The binder, an antibody Fv, covers a mixed surface of strands, helices and loops on a pyridoxamine 5'-phosphate oxidase N-terminal domain-containing protein from Lactobacillaceae. A leucine on one strand and aromatic side chains on a nearby helix offer a hydrophobic patch, bordered by acidic and other polar residues. The structures and binding effects described here may be plausible, but all are computed predictions, not measurements.

Target sequence: MAKLLENNTLNELQTQVFNEAMTYVATVDEQGNPQLAPKGSLKVLDDKHLIFIEYSYGHTYENIKANGKVAASAWGLESKKAFRVEGKATLQKDTDFANEYLAGTGRENDVVTIIEIERIYALN

Starting design: VH: EVQLVESGAEVKKPGSSVKVSCKASGDSSRVPVISWVRQAPGQGLEWMGGIIRRLGLANYAQKFQGRVTITADESTSTAYMELSSLRSEDTAVYYCARIRMRFRGGGHFQYSLDVWGQGTTVTVSS VL: QSALTQPASVSGSLGQSVTISCTGSSSLIGPYNYVSWYQQHPGKAPNLMIYDTNRASGVSNRFSGSKSGNTASLTISGLQAEDEADYYCSSGLSLLYIVFGGGTKLTVL

The two are predicted to dock like this:
Amino acid sequence: MAKLLENNTLNELQTQVFNEAMTYVATVDEQGNPQLAPKGSLKVLDDKHLIFIEYSYGHTYENIKANGKVAASAWGLESKKAFRVEGKATLQKDTDFANEYLAGTGRENDVVTIIEIERIYALN
Amino acid sequence: EVQLVESGAEVKKPGSSVKVSCKASGDSSRVPVISWVRQAPGQGLEWMGGIIRRLGLANYAQKFQGRVTITADESTSTAYMELSSLRSEDTAVYYCARIRMRFRGGGHFQYSLDVWGQGTTVTVSS
Amino acid sequence: QSALTQPASVSGSLGQSVTISCTGSSSLIGPYNYVSWYQQHPGKAPNLMIYDTNRASGVSNRFSGSKSGNTASLTISGLQAEDEADYYCSSGLSLLYIVFGGGTKLTVL
């Protein structure tokens, strides 16, 4: 049963799970239509933020541009623990941070998406 | 070539606050992320927190959460660390340093503090 | 008390080699977490020596870094008097979450 945690900061296990597992990102368009996509580049930026590289520019990208509403979930295969975060995403392109983050990745001209964590759920 | 220059030494009373500055000279676009590290006399290095300068996105070590605030002023290429409710055990040298990110593949990064300020001595005496 | 464990002190004779260890959890030292090493002389700022297994610019090839399991090691060969300093390891759980080891005082005999 999903349980809303008391704080919005990732602990060590949650950080490891989001850094190591395949993560799916949910977004919604202005009409309320949902989108769910895998974001293999999603990682923890710090205990209050997730980060991923956008290079497909599909519905996930368009929904984030429009409203910034996101959820992300990950399942740790070794820990057998699963978590969901809910929050607000912003896009970074051609900023000094994005340029340094993307250097060497092969995605140097693409977009960095930063998710501010508002809520964390334990899913099991 | 980038240098980090910190503000001068400070003497403070318990219960007050201190605000240390860290200015990036040279090409400041190469300093997107700055952190703060302190060192009490005879003690080790202690990471306090850091900031992604232009985003204003700061984070803090749990020990300092609630007492430390890290900010940045993009127009002057300067970051600030403010520590409140000072105690005698806050007597230390406060360093700023650039966090450098190096991609290692698979979405993983190596982090290092490769450029350091000269340090700011803060003395808290009663 | 640090989440990265270093010996408090190590010593070695001029011309010999010494190794300083840094041990932590798999989230701090593991396949996807990389240790950096810093040298600090008295009264001076720390100086980056090693990031993962690479030497920082200008660092002598007498310094090398390695990692095995959850332990990173700094090896200094051909010890010289100026190598007497404090040495710190560090690792990042994420970009804005850095951890330092407690430090190791190297004495050159």
């Amino acid at each position: 049963m999903a349980k809303l945690l008391e704080n919005n900061t990732l602990n060590e296990l949650q950080t490891q799970v989001f850094n190591e597992a395949m993560t799916y990102v949910a977004t919604v368009d202005e009409q309320g239509n949902p989108q769910l996509a895998p974001k293999g580049s999603l990682k923890v930026l710090d205990d209050k933020h997730l980060i991923f590289i956008e290079y497909s520019y599909g519905h996930t990208y368009e929904n984030i541009k429009a409203n910034g509403k996101v959820a992300a979930s990950a399942w740790g295969l070794e820990s057998k623990k699963a978590f969901r975060v809910e929050g607000k995403a912003t896009l970074q392109k051609d900023t000094d941070f994005a340029n340094e983050y993307l250097a060497g990745t092969g995605r140097e001209n693409d977009v960095v998406t930063i998710i501010e964590i508002e809520r964390i759920y334990a899913l099991n | 070539e980038v240098q980090l220059v910190e503000s001068g030494a400070e003497v403070k009373k318990p219960g007050s606050s201190v605000k240390v500055s860290c200015k990036a000279s040279g090409d400041s676009s190469r300093v997107p992320v700055i952190s703060w590290v302190r060192q009490a006399p005879g003690q080790g290095l202690e990471w306090m927190g850091g900031i992604i300068r232009r985003l204003g996105l700061a984070n803090y070590a749990q020990k300092f959460q609630g007492r430390v605030t890290i900010t940045a002023d993009e127009s002057t290429s300067t970051a600030y660390m403010e520590l409140s409710s000072l105690r005698s055990e806050d007597t230390a040298v406060y360093y700023c340093a650039r966090i450098r990110m190096r991609f290692r593949g698979g979405g993983h990064f190596q982090y290092s503090l490769d450029v350091w300020g000269q340090g700011t001595t803060v003395t808290v005496s009663s | 008390q640090s989440a990265l464990t270093q010996p408090a002190s190590v010593s070695g004779s001029l011309g010999q080699s010494v190794t300083i260890s840094c041990t932590g959890s798999s989230s701090l030292i593991g396949p996807y977490n990389y240790v950096s090493w810093y040298q600090q002389h008295p009264g001076k700022a720390p100086n980056l020596m090693i990031y993962d297994t690479n030497r920082a610019s200008g660092v002598s090839n007498r310094f090398s870094g390695s990692k095995s399991g959850n332990t990173a090691s700094l090896t200094i060969s051909g010890l010289q008097a100026e190598d007497e300093a404090d040495y710190y390891c560090s690792s990042g759980l994420s970009l804005l979450y850095i951890v330092f080891g407690g430090g190791t005082k190297l004495t050159v005999l």

Binder residues carry the prefix H: or L: for the heavy or light chain, and residues without a prefix belong to the target. Numbering runs sequentially along each chain and follows no antibody scheme. Each variant is compared with its parent, the best design up to that point.

## Variant 1: H:F103Y

What happens when H:F103Y adds a hydroxyl to an aromatic ring in CDR-H3?

Prediction: The mutation is expected to make little difference, so the parent stays.

The phenylalanine rests against T105 in a target loop. Tyrosine keeps that contact and also reaches G104, but its hydroxyl finds no hydrogen-bond partner on the target. The ring common to both residues probably does the useful work.

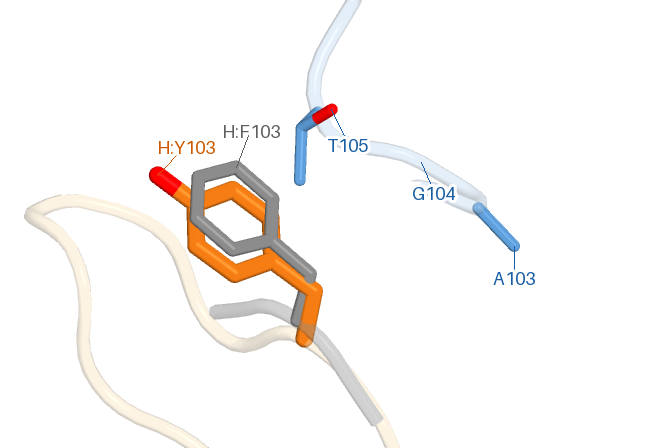
H:F103Y beside target residues A103, G104 and T105, with the old side chain in gray, the new one in orange and the target residues in blue. The close-ups each come from a single predicted structure, whose polar contacts are dashed; the discussion ignores those that don't recur across predictions.

## Variant 2: H:G106A + L:L95D

How does the binder respond to H:G106A + L:L95D, which adds a methyl group in CDR-H3 and a negative charge in CDR-L3?

Prediction: This pair is expected to hurt binding badly and is dropped.

In the parent, H:G106 only grazes K43, while L:L95 lies against L45 and F97 and shares a backbone hydrogen bond with L45. The variant cannot be placed reliably on the target, so its contacts are unknown. Aspartate is a likely culprit, since burying a carboxylate against hydrophobic side chains is costly, but neither mutation is tested alone.

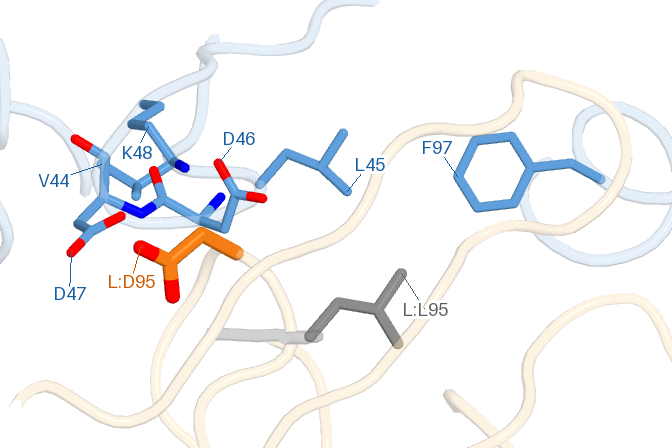
L:L95D laid onto the parent's pose, near target residues L45, D46, D47 and F97.

## Variant 3: H:L57Y + H:A58Y

What comes of placing neighbouring tyrosines in CDR-H2 with H:L57Y + H:A58Y?

Prediction: Together they are expected to hurt, and the parent is kept.

H:L57 sits against the target's H49, whereas H:A58 has no consistent contact. No dependable model of the new complex emerges. The rings may crowd the target strand or distort the binder's loop, though the contacts cannot settle which.

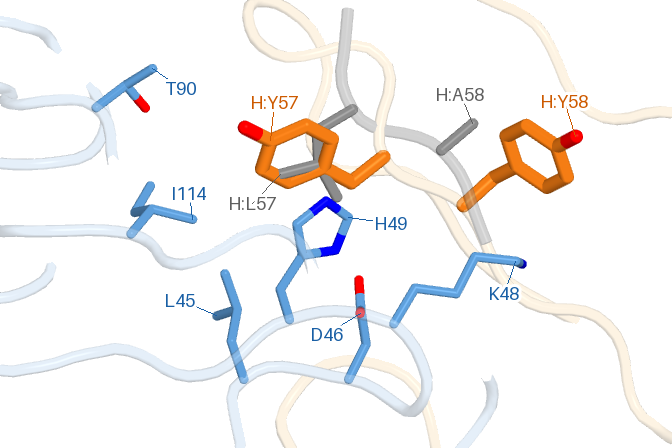
H:L57Y + H:A58Y with nearby target residues, including L45, D46, K48 and H49.

## Variant 4: H:P32Y

What does H:P32Y do by exchanging a CDR-H1 proline for an aromatic residue?

Prediction: It is expected to hurt a great deal and is not carried forward.

The proline nestles against D96, F97 and E100 on a target helix. With tyrosine, the binder's position becomes uncertain. Proline is compact and restricts the backbone, so a large replacement plausibly spoils the close fit, the loop's shape or both.

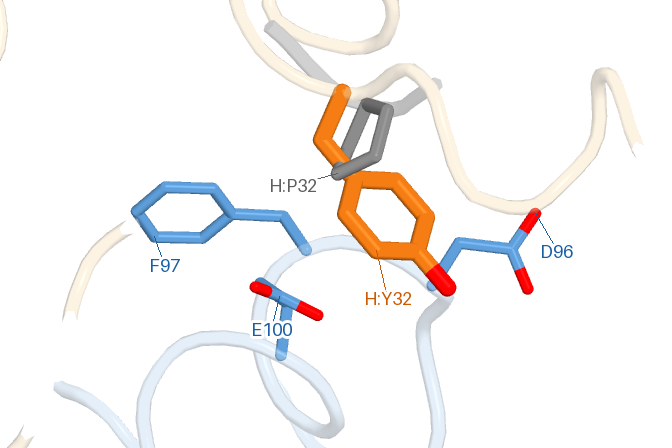
H:P32Y next to target residues D96, F97 and E100.

## Variant 5: H:F109W

How does enlarging a CDR-H3 ring with H:F109W affect binding?

Prediction: Tryptophan is expected to help greatly, and this variant becomes the parent.

Phenylalanine contacts only Y101. Tryptophan retains that packing, extends to I53 and forms a hydrogen bond to the Y101 backbone. Its indole offers both a broad hydrophobic face and an NH donor, which seems to suit this spot between helix and strand. The predicted gain comes despite the loss of the salt bridge from H:R54 to D96 and the hydrogen bond from L:S25 to E12.

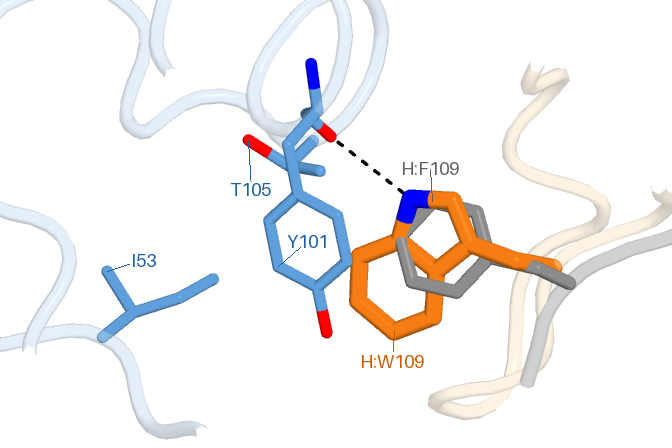
H:F109W among target residues I53, Y101 and T105.

## Variant 6: L:S94R

What follows when L:S94R puts a long, positive side chain into CDR-L3?

Prediction: The change is expected to hurt severely, so serine stays.

Serine forms a hydrogen bond to the backbone of L45. Arginine instead lies against T15 and V44, and the hydrogen bond between L:S27 and E12 disappears. One reading is that arginine is too bulky to sit so near the strand without shifting the light chain.

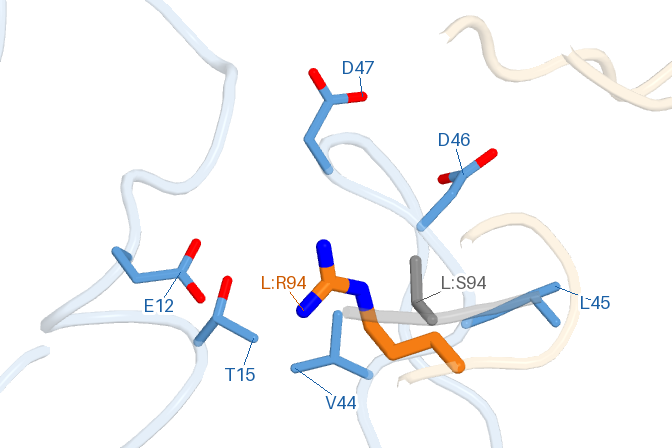
L:S94R with target residues including E12, T15, V44 and L45.

## Variant 7: H:W109N

What is the effect of H:W109N, which trades the CDR-H3 indole for a small amide?

Prediction: Asparagine is expected to hurt sharply, and the parent keeps its tryptophan.

The new residue still makes a hydrogen bond to Y101, but the packing against I53 and Y101 is gone, and H:F103 loses touch with G104. New light-chain contacts with Q16, N19 and E20 do not make up the difference. This suggests that position H:109 needs a large hydrophobic surface, which a hydrogen bond cannot replace.

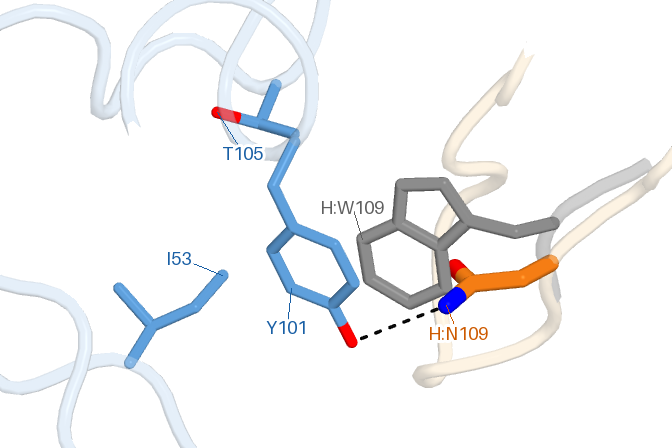
H:W109N alongside target residues I53, Y101 and T105.

## Variant 8: L:L95P

How does the design fare with L:L95P, a proline in CDR-L3?

Prediction: This mutation is expected to help, and it joins H:F109W in the parent.

Like leucine, proline presses against L45 and F97. The backbone hydrogen bond from this position to L45 is lost, as is the bond from L:S27 to E12, while neighbouring L:L96 gains contact with L45. Proline may hold the loop in a favorable shape while keeping it nonpolar, but the contacts alone do not explain the improvement.

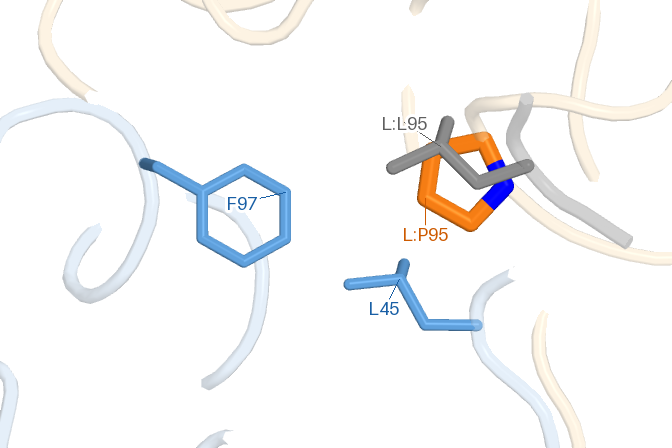
L:L95P beside target residues L45 and F97.

## Variant 9: H:P32R

What happens when H:P32R brings a positive charge to CDR-H1?

Prediction: Arginine is expected to hurt heavily and is set aside.

Proline's partners include the acidic D96 and E100 as well as F97, so a salt bridge might seem within reach. Yet the variant has no reliable binding arrangement. As with tyrosine, losing proline's compact shape or rigidity probably costs more than the new side chain can offer.

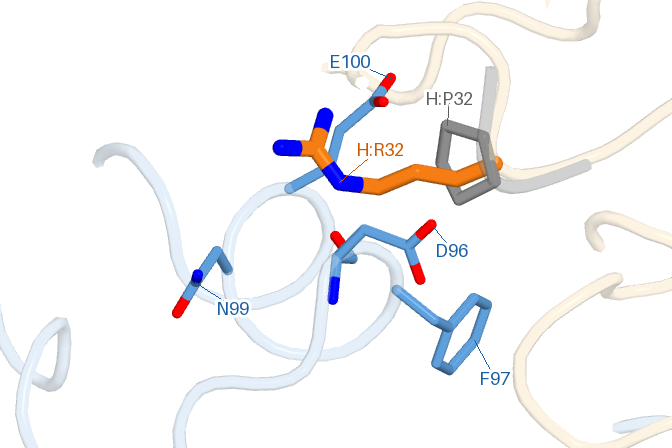
H:P32R laid onto the parent's pose, with target residues D96, F97, N99 and E100.

## Variant 10: H:W109Y

How does another polar aromatic residue perform in CDR-H3 with H:W109Y?

Prediction: The swap is expected to hurt, leaving the parent unchanged.

Tyrosine preserves both the packing against Y101 and the hydrogen bond to its backbone, but it no longer reaches I53. The penalty is milder than that of asparagine in the earlier parent. Tryptophan's advantage appears to lie in spanning I53 and Y101 together.

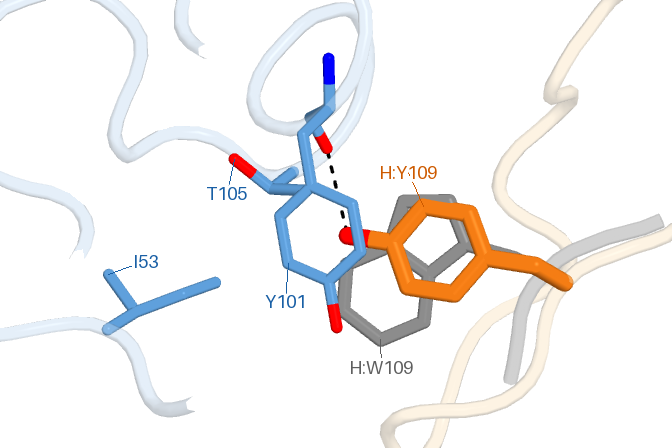
H:W109Y near target residues I53, Y101 and T105.

## Variant 11: H:P32K

What does H:P32K do by putting a slender, flexible cation in CDR-H1?

Prediction: Lysine is expected to hurt markedly, so proline remains.

The model gives no trustworthy placement, and thus no sign of what replaces proline's contacts with D96, F97 and E100. Tyrosine, arginine and lysine are all larger than proline and leave the backbone freer. Either property could account for their shared result.

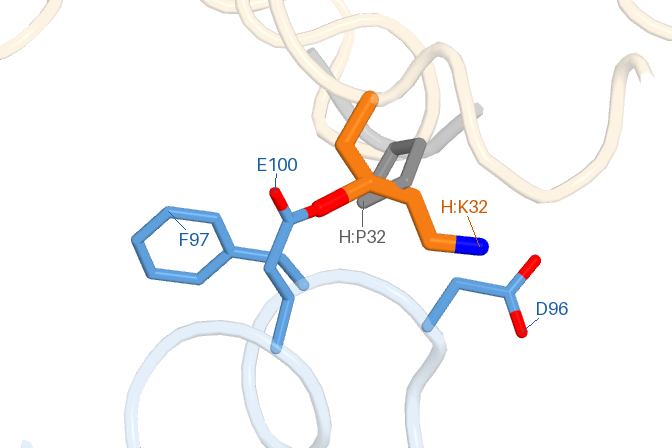
H:P32K alongside target residues D96, F97 and E100.

## Variant 12: H:G107N + L:S94G

What results from H:G107N + L:S94G, which removes a glycine from CDR-H3 and introduces one in CDR-L3?

Prediction: The combination is expected to help, and both mutations enter the parent.

H:G107 merely brushes K43, whereas asparagine rests against S41 and makes a backbone hydrogen bond to K43. At L:94, glycine gives up serine's packing and hydrogen bond with L45 and only skims V44 and L45. Elsewhere, hydrogen bonds form from H:N59 to D47, L:S25 to E12 and L:S26 to Q16, while L:P95 loses contact with F97.

The binder seems to settle more closely onto the site's polar border. Because the mutations arrive together, neither can be credited alone.

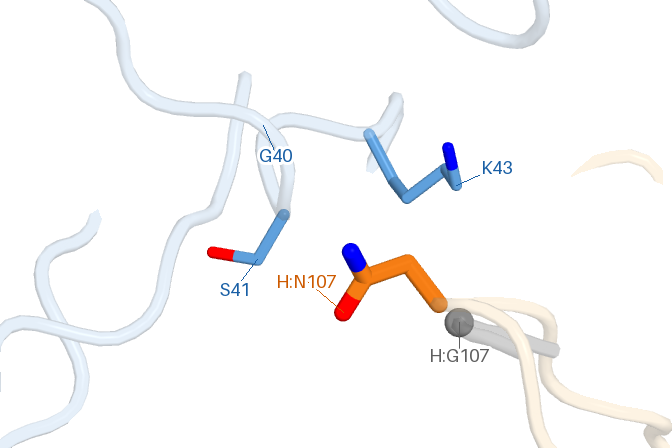
H:G107N with target residues G40, S41 and K43.

## Variant 13: H:F103E + H:W109K

What if H:F103E + H:W109K replaces two CDR-H3 aromatics with charged residues?

Prediction: These mutations are expected to hurt greatly, and neither is kept.

Glutamate maintains phenylalanine's contacts with G104 and T105. Lysine still lies against Y101 and bonds to its backbone, but lacks tryptophan's contacts with K43 and I53. The hydrogen bond from H:N107 to K43 and the contact of L:Y97 with T15 also vanish. Losing the indole is a plausible cause, given the other variants at H:109, though glutamate may contribute.

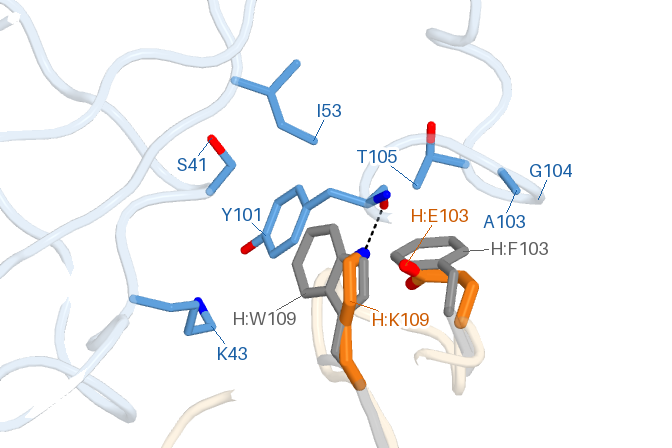
H:F103E + H:W109K amid target residues including K43, I53, Y101, G104 and T105.

## Variant 14: L:L96N

How does L:L96N, a polar residue of similar size in CDR-L3, compare with the parent?

Prediction: It is expected neither to help nor to hurt appreciably, and the parent stands.

Both residues share a backbone hydrogen bond with L45, but only leucine leans on D46. In the variant, L:P95 regains F97, while H:N59 loses its bond to D47, H:W109 its contact with K43 and L:S27 its packing against E12. The even outcome suggests that the backbone matters more here than the choice between these side chains.

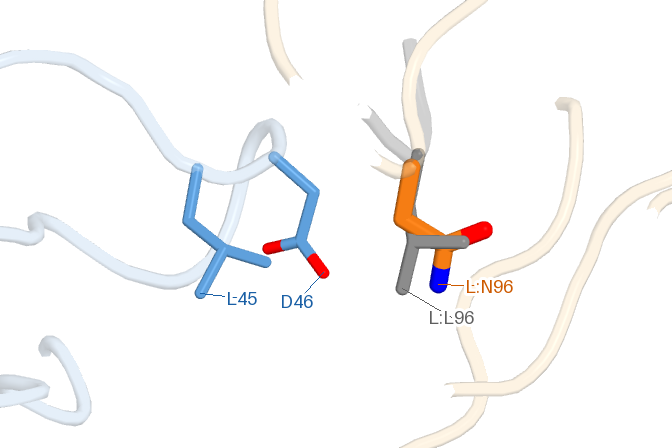
L:L96N next to target residues L45 and D46.

## The resulting design

The best design of the series carries H:G107N + H:F109W + L:S94G + L:L95P and is predicted to bind far better than the start.

Final sequence: VH: EVQLVESGAEVKKPGSSVKVSCKASGDSSRVPVISWVRQAPGQGLEWMGGIIRRLGLANYAQKFQGRVTITADESTSTAYMELSSLRSEDTAVYYCARIRMRFRGGNHWQYSLDVWGQGTTVTVSS VL: QSALTQPASVSGSLGQSVTISCTGSSSLIGPYNYVSWYQQHPGKAPNLMIYDTNRASGVSNRFSGSKSGNTASLTISGLQAEDEADYYCSSGLGPLYIVFGGGTKLTVL

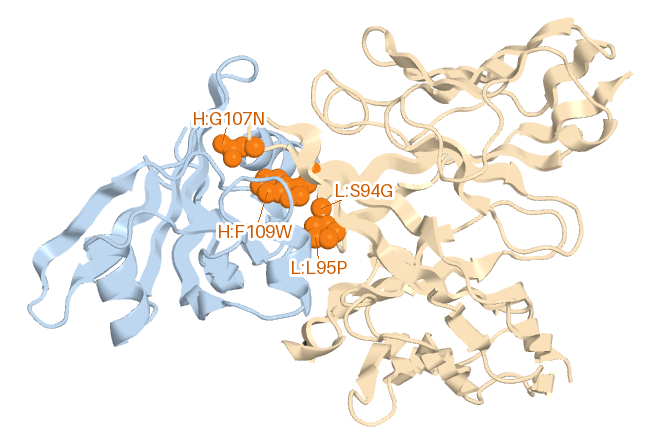
The whole final complex, with the target in pale blue, the binder in pale orange and the side chains that differ from the start as orange spheres.

## What this target wants

The predictions most clearly favor tryptophan at H:109, where it spans I53 and Y101 and bonds to the Y101 backbone, and proline at H:32, against D96, F97 and E100. Nonpolar H:V33, H:I52 and H:M101 also cover F97 in the modelled complex, although no variant tests them.

Along the strand bearing L45, the predictions prefer proline at L:95 and a small residue at L:94. Glycine there is favored in combination with asparagine at H:107, which meets S41 and K43. There is more freedom at H:103, which accepts phenylalanine or tyrosine, and at L:96, where leucine and asparagine both keep the backbone bond to L45.

The changes to avoid, by these predictions, are smaller side chains at H:109, large or positively charged replacements for H:P32, and arginine at L:94. Aspartate at L:95 and tyrosines at H:57 and H:58 are also suspect, though they appear only in paired mutations. Despite the site's acidic residues, every variant that introduces lysine or arginine is expected to hurt. The predictions instead favor close hydrophobic packing on L45, I53, F97 and Y101, with neutral hydrogen-bonding groups around the edge.